Reshaping a minibinder for a Pseudomonas phage tail assembly chaperone-like protein

The starting design was an 87-residue minibinder that laid its second and third helices against a phage tail assembly chaperone-like domain-containing protein from Pseudomonas. All structures and binding effects described here were computed, not measured in a laboratory.

Target sequence: MIVYSFNPESMEFVGIADAFESPLEPGVFLLPANSTEVAPPDFDSATQICTFNGTDWALTDRPLPEPDPVKTPEEIHAEKVSALLNGRVQLLYSSDWMIIRHQDELLAGATPTLTAAKLTAALDYRQALRDLPTADGFPECSMPVLVWPTSP

Starting binder sequence: SEEEREAVFELFVEKMEELKEEYLERARERGVRTPEEKRQALEEFQDAAILLLAEFRRKYGPFFDREAQDNLNEAFQEVLEEFEEAQ

On the binder's second helix, Arg39, Leu42 and Glu43 gathered around Val145 in a target loop. Binder Gln46 reached between that loop and the target's helices, while Ile50 and Arg57 met the helical surface around target Gln90. On the binder's third helix, Asn73, Phe76 and Gln77 surrounded target Ser94, Glu74 formed a salt bridge with target Arg101, and Glu81 and Glu84 rested against target Trp148. Each round modified the best design so far, called the incumbent.

Round 1 put tryptophan in place of Arg57 and arginine in place of Glu74. The variant's predicted binding underperformed the incumbent's. The binder shifted its pose, and position 57 traded a hydrogen bond to target Gln90 for packing on target Asn86, Gly87 and Leu91. Arg74, now sharing the charge of target Arg101, lost the salt bridge. Either substitution could have been responsible, and neither was kept.

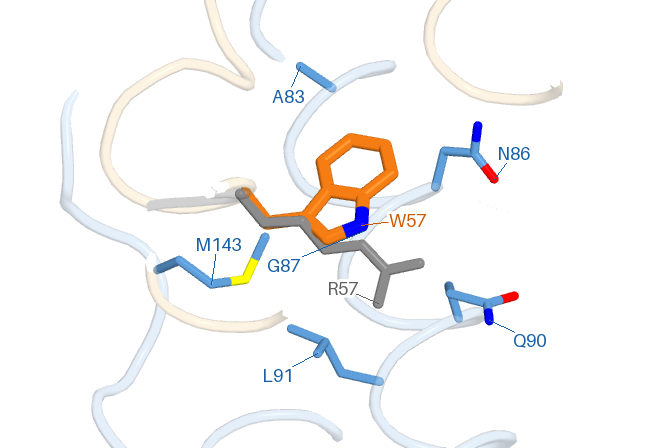
Tryptophan (orange) in place of binder Arg57 (gray), with target residues in blue, including Asn86, Gly87, Gln90 and Leu91. These views use one predicted model apiece and draw its polar contacts as dashes; the description keeps to bonds found in a majority of the models.

Round 2 tried methionine in place of Leu53, on the second helix. Following this substitution, the binder was expected to bind less tightly. Leucine had only grazed target Gln90 and Ser94, and methionine grazed Gln90 alone. Elsewhere, binder Asn73 gained a backbone hydrogen bond to target Trp97, but Glu74 lost its salt bridge, which may have been the greater cost. Leucine stayed.

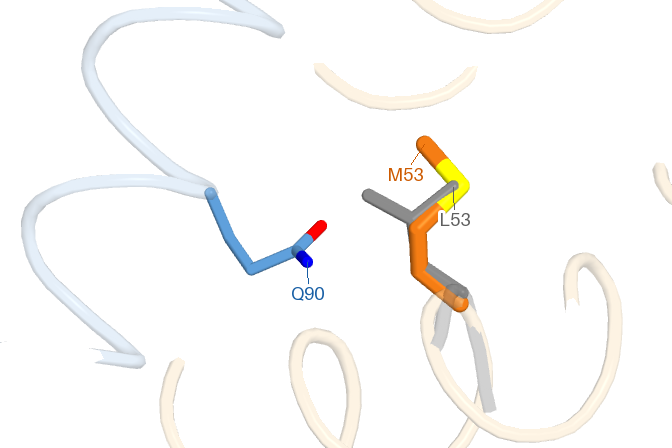
Methionine in place of binder Leu53, beside target Gln90.

Round 3 placed tryptophan at the position of Gln69, on the third helix, and was predicted to leave binding about unchanged. Glutamine had brushed target Tyr93, while the much larger ring found no lasting partner. Binder Arg57 picked up packing on target Gln90, apparently to little effect, and the incumbent stood.

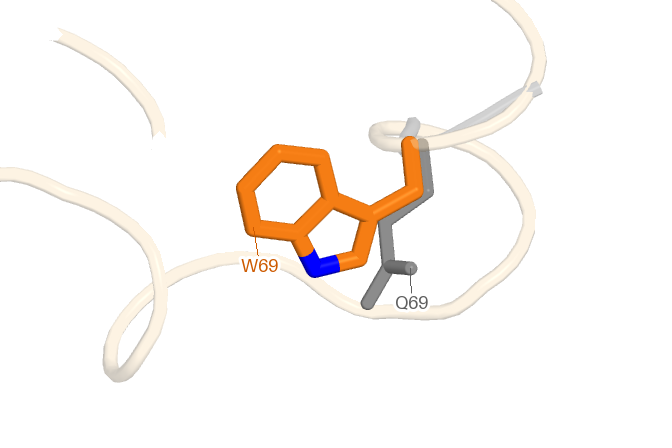
Tryptophan in place of binder Gln69, with no target residue near enough to be drawn.

Round 4 put proline in place of Asp47, and modelled binding fell far short of the incumbent's. Aspartate had made only glancing contact with target Met143, yet the variant could not be placed reliably on the target. Proline lacks the backbone hydrogen that helical hydrogen bonding needs, so it probably distorted the second helix in the middle of its binding stretch. It was dropped.

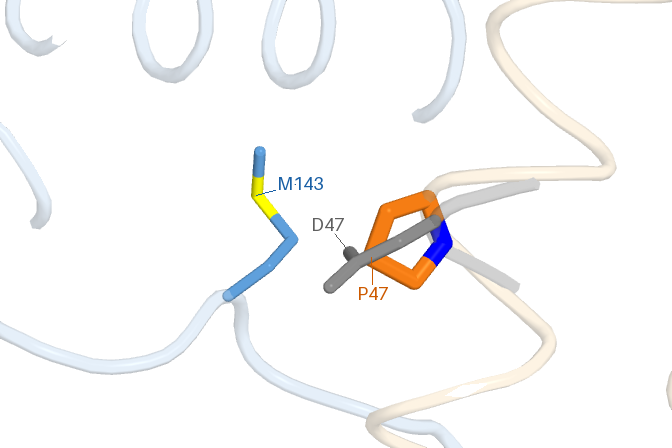
Proline in place of binder Asp47, overlaid on the earlier pose near target Met143.

Round 5 combined serine in place of Leu51 with tyrosine in place of Gln77. With both, the binder was expected to hold the target more tightly. Position 51 had no lasting target contact before or after. At position 77, glutamine had hydrogen-bonded to target Ser94 and packed on it and Met98. Tyrosine extended that packing to target Ser95, Tyr125 and Leu146, and hydrogen-bonded to Tyr125 and the Leu91 backbone.

Nearby, binder Arg57 gained a hydrogen bond to target Ser94, while Gln46 lost one to target Tyr125, Asn73 lost one to target Tyr93, and Phe76 came off Ser94. Fuller packing between the target's helices and loop was a plausible source of the gain, but neither substitution was tested alone. Both entered the new incumbent.

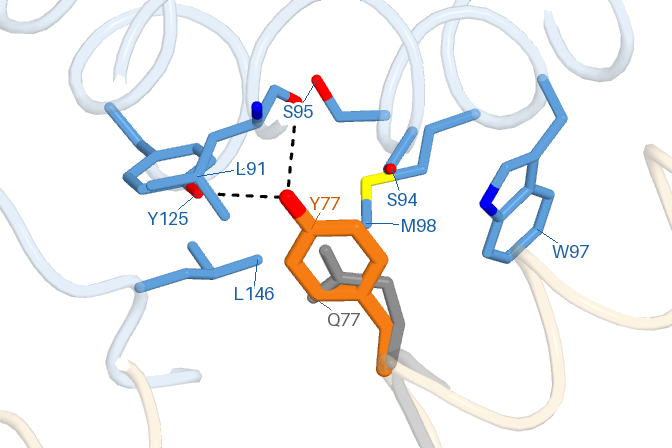
Tyrosine in place of binder Gln77, among target Leu91, Ser94, Ser95, Met98, Tyr125 and Leu146.

Round 6 tested tryptophan in place of Arg39, which was predicted to weaken binding sharply. Arginine had lain against target Val145, and the variant had no dependable pose. A broad, rigid ring may have fitted poorly where a flexible chain could follow the loop. Arginine remained.

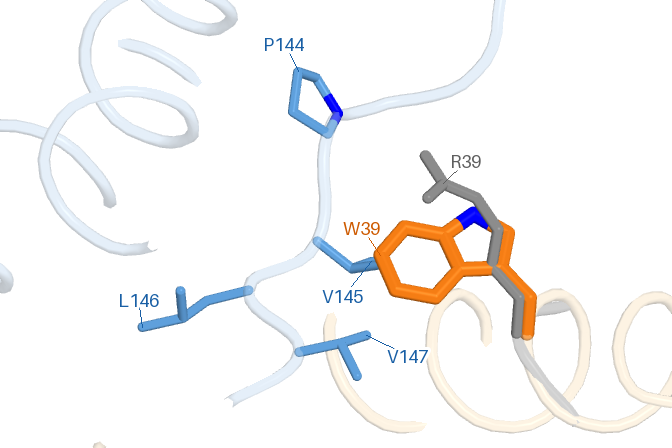
Tryptophan in place of binder Arg39, overlaid on the earlier pose beside target Pro144, Val145, Leu146 and Val147.

Round 7 paired phenylalanine in place of Arg39 with isoleucine in place of Phe63. Computed binding was far below the incumbent's, and both were discarded. Again no convincing pose emerged. Another ring failing beside target Val145 suggested trouble at position 39, although Phe63, which had no regular target contact, might have mattered to the binder's own fold.

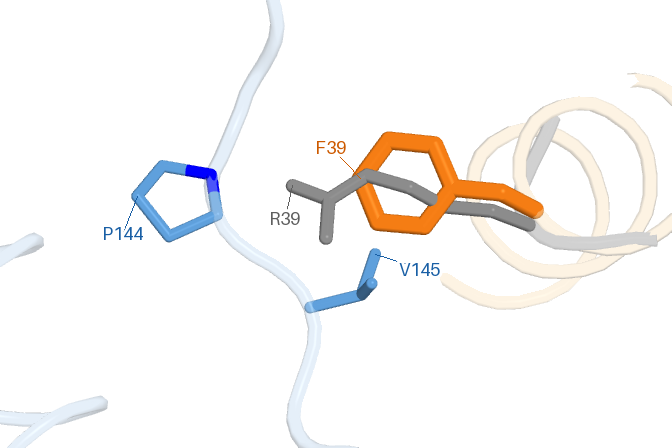
Phenylalanine in place of binder Arg39, overlaid on the earlier pose beside target Pro144 and Val145.

Round 8 put alanine in place of Glu74, after which the binder was expected to bind less tightly. Alanine still touched target Trp97, and binder Asp70 and Asn73 joined it there, but a methyl group could not pair with target Arg101. Binder Glu43 also lost its hydrogen bond to the target's Met143 backbone. The missing salt bridge seemed the most direct explanation, and Glu74 was retained.

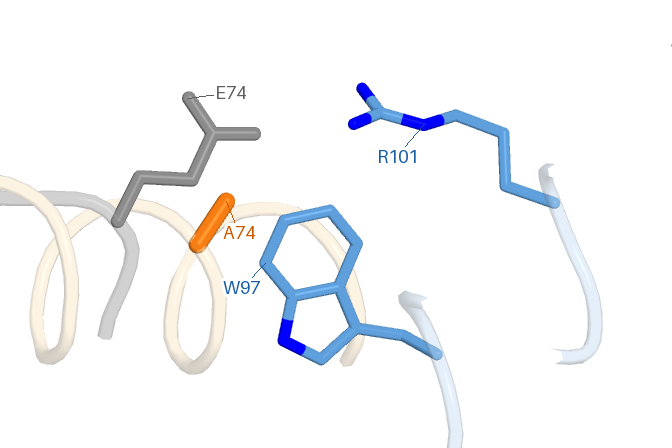
Alanine in place of binder Glu74, with target Trp97 and Arg101.

Round 9 tried valine in place of Glu43, on the second helix, and was predicted to strengthen binding. Valine preserved the packing on target Ser142 and Val145 while giving up the hydrogen bond to the Met143 backbone. It gained no contacts, but a compact nonpolar group may have suited this loop better than a charge, which is costly to pull out of water. Val43 joined the incumbent.

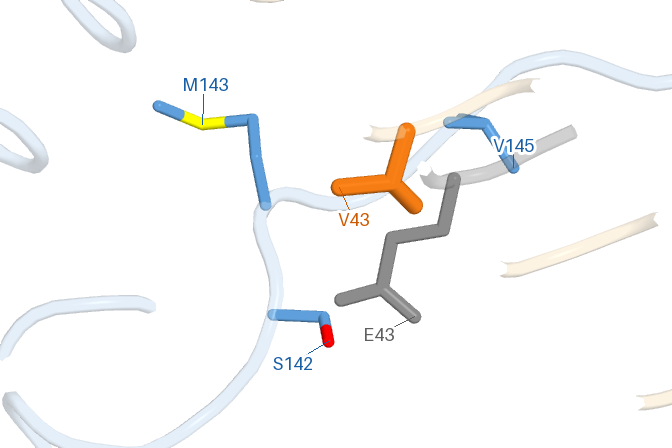
Valine in place of binder Glu43, with target Ser142, Met143 and Val145.

Round 10 put leucine in place of Phe76, on the third helix. The variant's predicted binding paralleled the incumbent's. Phenylalanine had rested on target Leu91, whereas leucine only skimmed target Ser94, which suggested that the ring's contact contributed little. The substitution was not adopted.

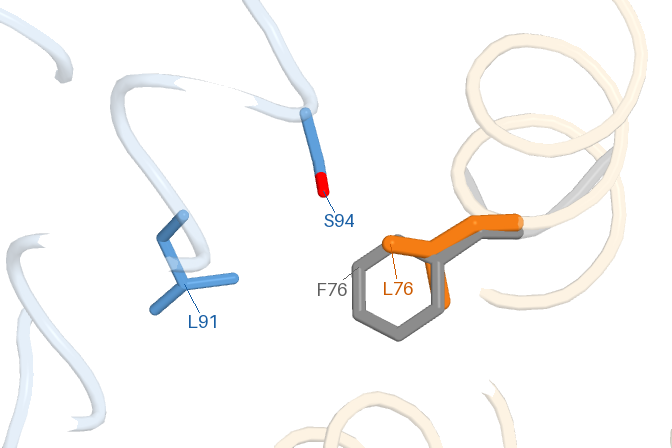
Leucine in place of binder Phe76, with target Leu91 and Ser94.

Round 11 tested phenylalanine in place of Gln69, and the binder was expected to bind about as tightly as the incumbent. Both side chains just reached target Tyr93. Target Ser94 meanwhile switched its hydrogen bond from binder Arg57 to Tyr77. As with tryptophan, position 69 seemed too peripheral for a ring to help, and glutamine stayed.

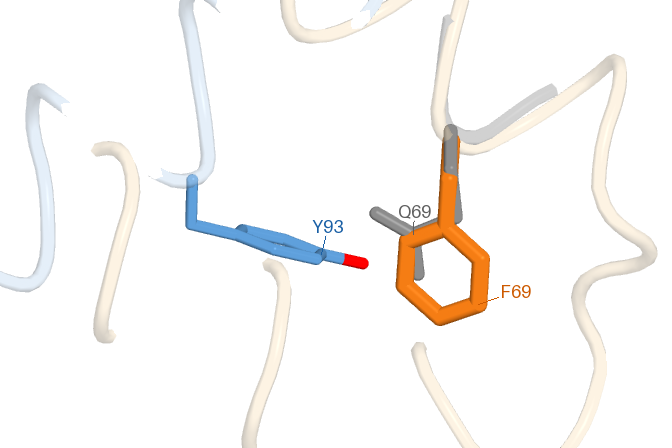
Phenylalanine in place of binder Gln69, near target Tyr93.

Round 12 introduced lysine in place of Gln46, which was predicted to weaken binding greatly. Glutamine had packed against target Leu91 and hydrogen-bonded to the backbone of target Pro144. With lysine, the binder's placement became uncertain. A longer, charged side chain was probably hard to accommodate where the neutral amide had fitted, and it was set aside.

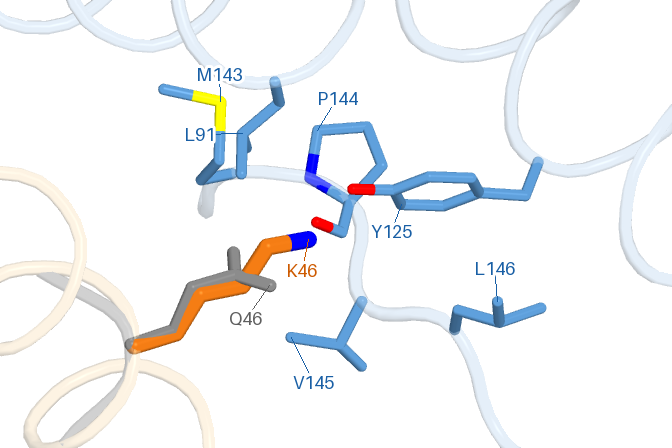
Lysine in place of binder Gln46, overlaid on the earlier pose among target Leu91, Tyr125, Pro144 and Val145.

Round 13 put histidine in place of Asn73, on the third helix. Modelled binding trailed the incumbent's by a wide margin. Asparagine had sat against target Ser94, while histidine packed on target Tyr93 and made a backbone hydrogen bond with it, in a different overall pose. The ring may have been too bulky for the original arrangement. Asparagine was kept.

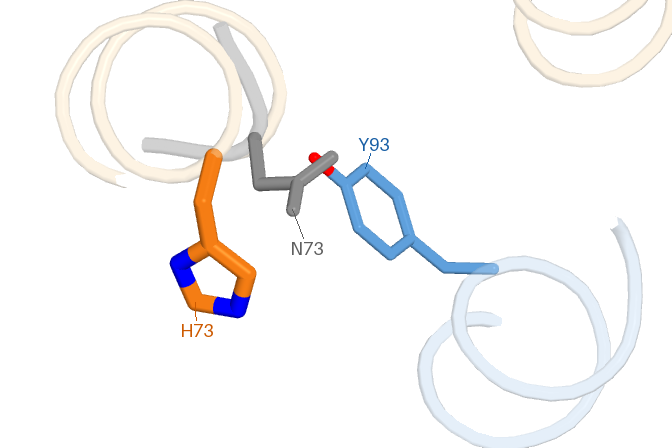
Histidine in place of binder Asn73, beside target Tyr93.

Round 14 tried methionine in place of Tyr77. Afterward, the binder was expected to hold on about as tightly as the incumbent. Methionine packed on target Ser94, Ser95, Trp97 and Met98, but lacked tyrosine's hydrogen bonds and its reach to target Tyr125 and Leu146. Binder Gln46, Asn73 and Phe76 recovered the contacts lost in round 5, perhaps balancing the exchange. Tyrosine stayed, though it did not appear essential.

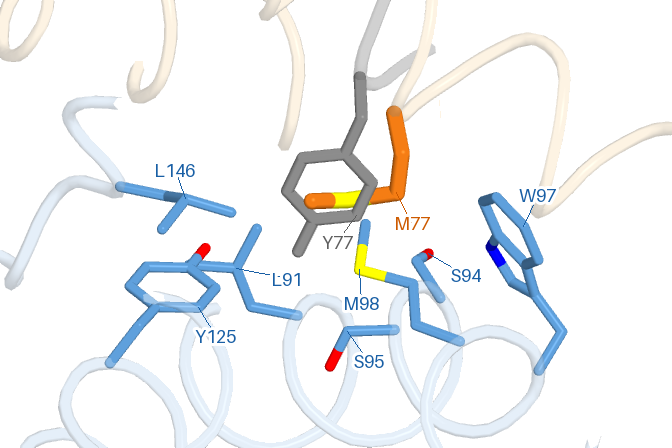
Methionine in place of binder Tyr77, among target Ser94, Ser95, Trp97, Met98, Tyr125 and Leu146.

Round 15 put glutamate in place of Asp47 and was predicted to leave binding much the same. The faint contact with target Met143 disappeared at no evident cost, supporting the idea that proline had harmed the helix rather than removed a useful side chain. The incumbent was unchanged.

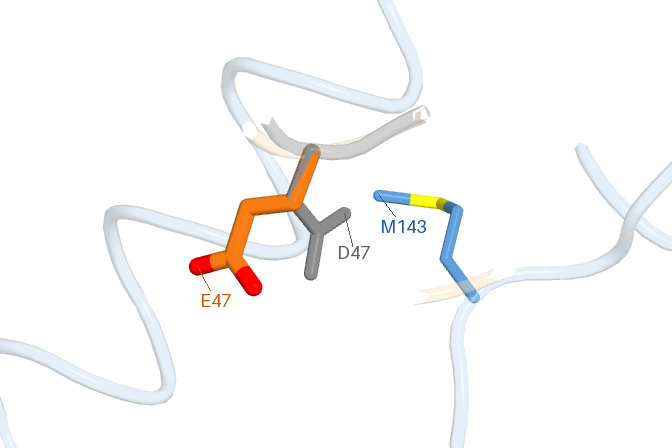
Glutamate in place of binder Asp47, near target Met143.

Round 16 tested leucine in place of Ile50, on the second helix. The variant's predicted binding outperformed the incumbent's, and leucine was kept. Both isomers lay against target Gly87, Gln90 and Leu91, so the contacts did not explain the gain. Leucine branches farther from the backbone and generally favors helices more, which may have helped.

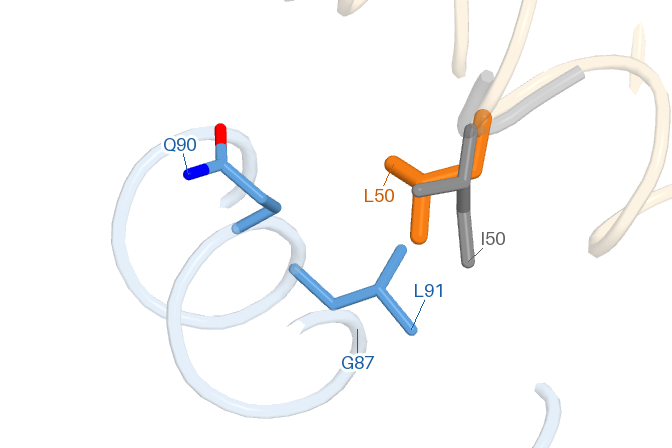
Leucine in place of binder Ile50, against target Gly87, Gln90 and Leu91.

The best design overall carried Val43, Leu50, Ser51 and Tyr77. It was predicted to bind far better than the starting design, with a confidently modelled interface.

Final binder sequence: SEEEREAVFELFVEKMEELKEEYLERARERGVRTPEEKRQALVEFQDAALSLLAEFRRKYGPFFDREAQDNLNEAFYEVLEEFEEAQ

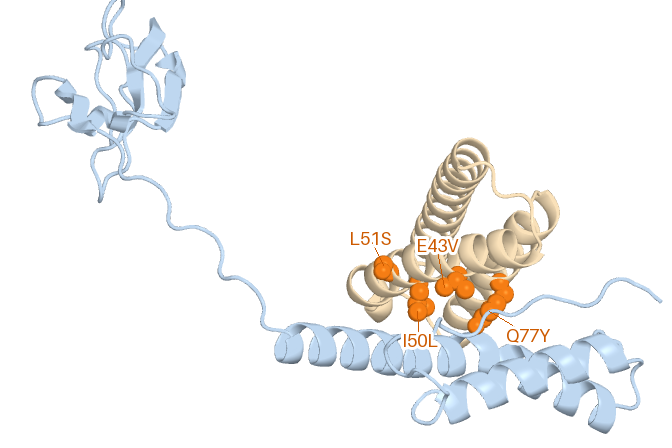
The final complex, with the target in pale blue, the binder in pale orange and side chains that differ from the start as orange spheres.

Taken together, the predictions favored a binder spanning the target's helical face and its neighboring loop. On the second helix, that meant flexible Arg39 and nonpolar Leu42 and Val43 around target Val145, neutral Gln46 bonded to the loop backbone, and leucine at position 50 against target Leu91. In the final model, polar Gln40 and Arg57 flanked this patch, hydrogen-bonding to target Ser142 at one end and Gln90 and Ser94 at the other.

On the third helix, the predictions favored compact Asn73 beside target Ser94 and acidic Glu74 opposite target Arg101. A large, uncharged side chain suited position 77 against target Met98, with tyrosine and methionine about equal, though both were tested only alongside Ser51. Binder Glu81 and Glu84 covered target Trp148 and Val147 but were never varied.

The models tolerated rings at binder position 69, leucine at 76 and glutamate at 47 without rewarding them. They disfavored proline at 47, aromatic bulk at 39, lysine at 46, methionine at 53, histidine at 73 and loss of the negative charge at 74.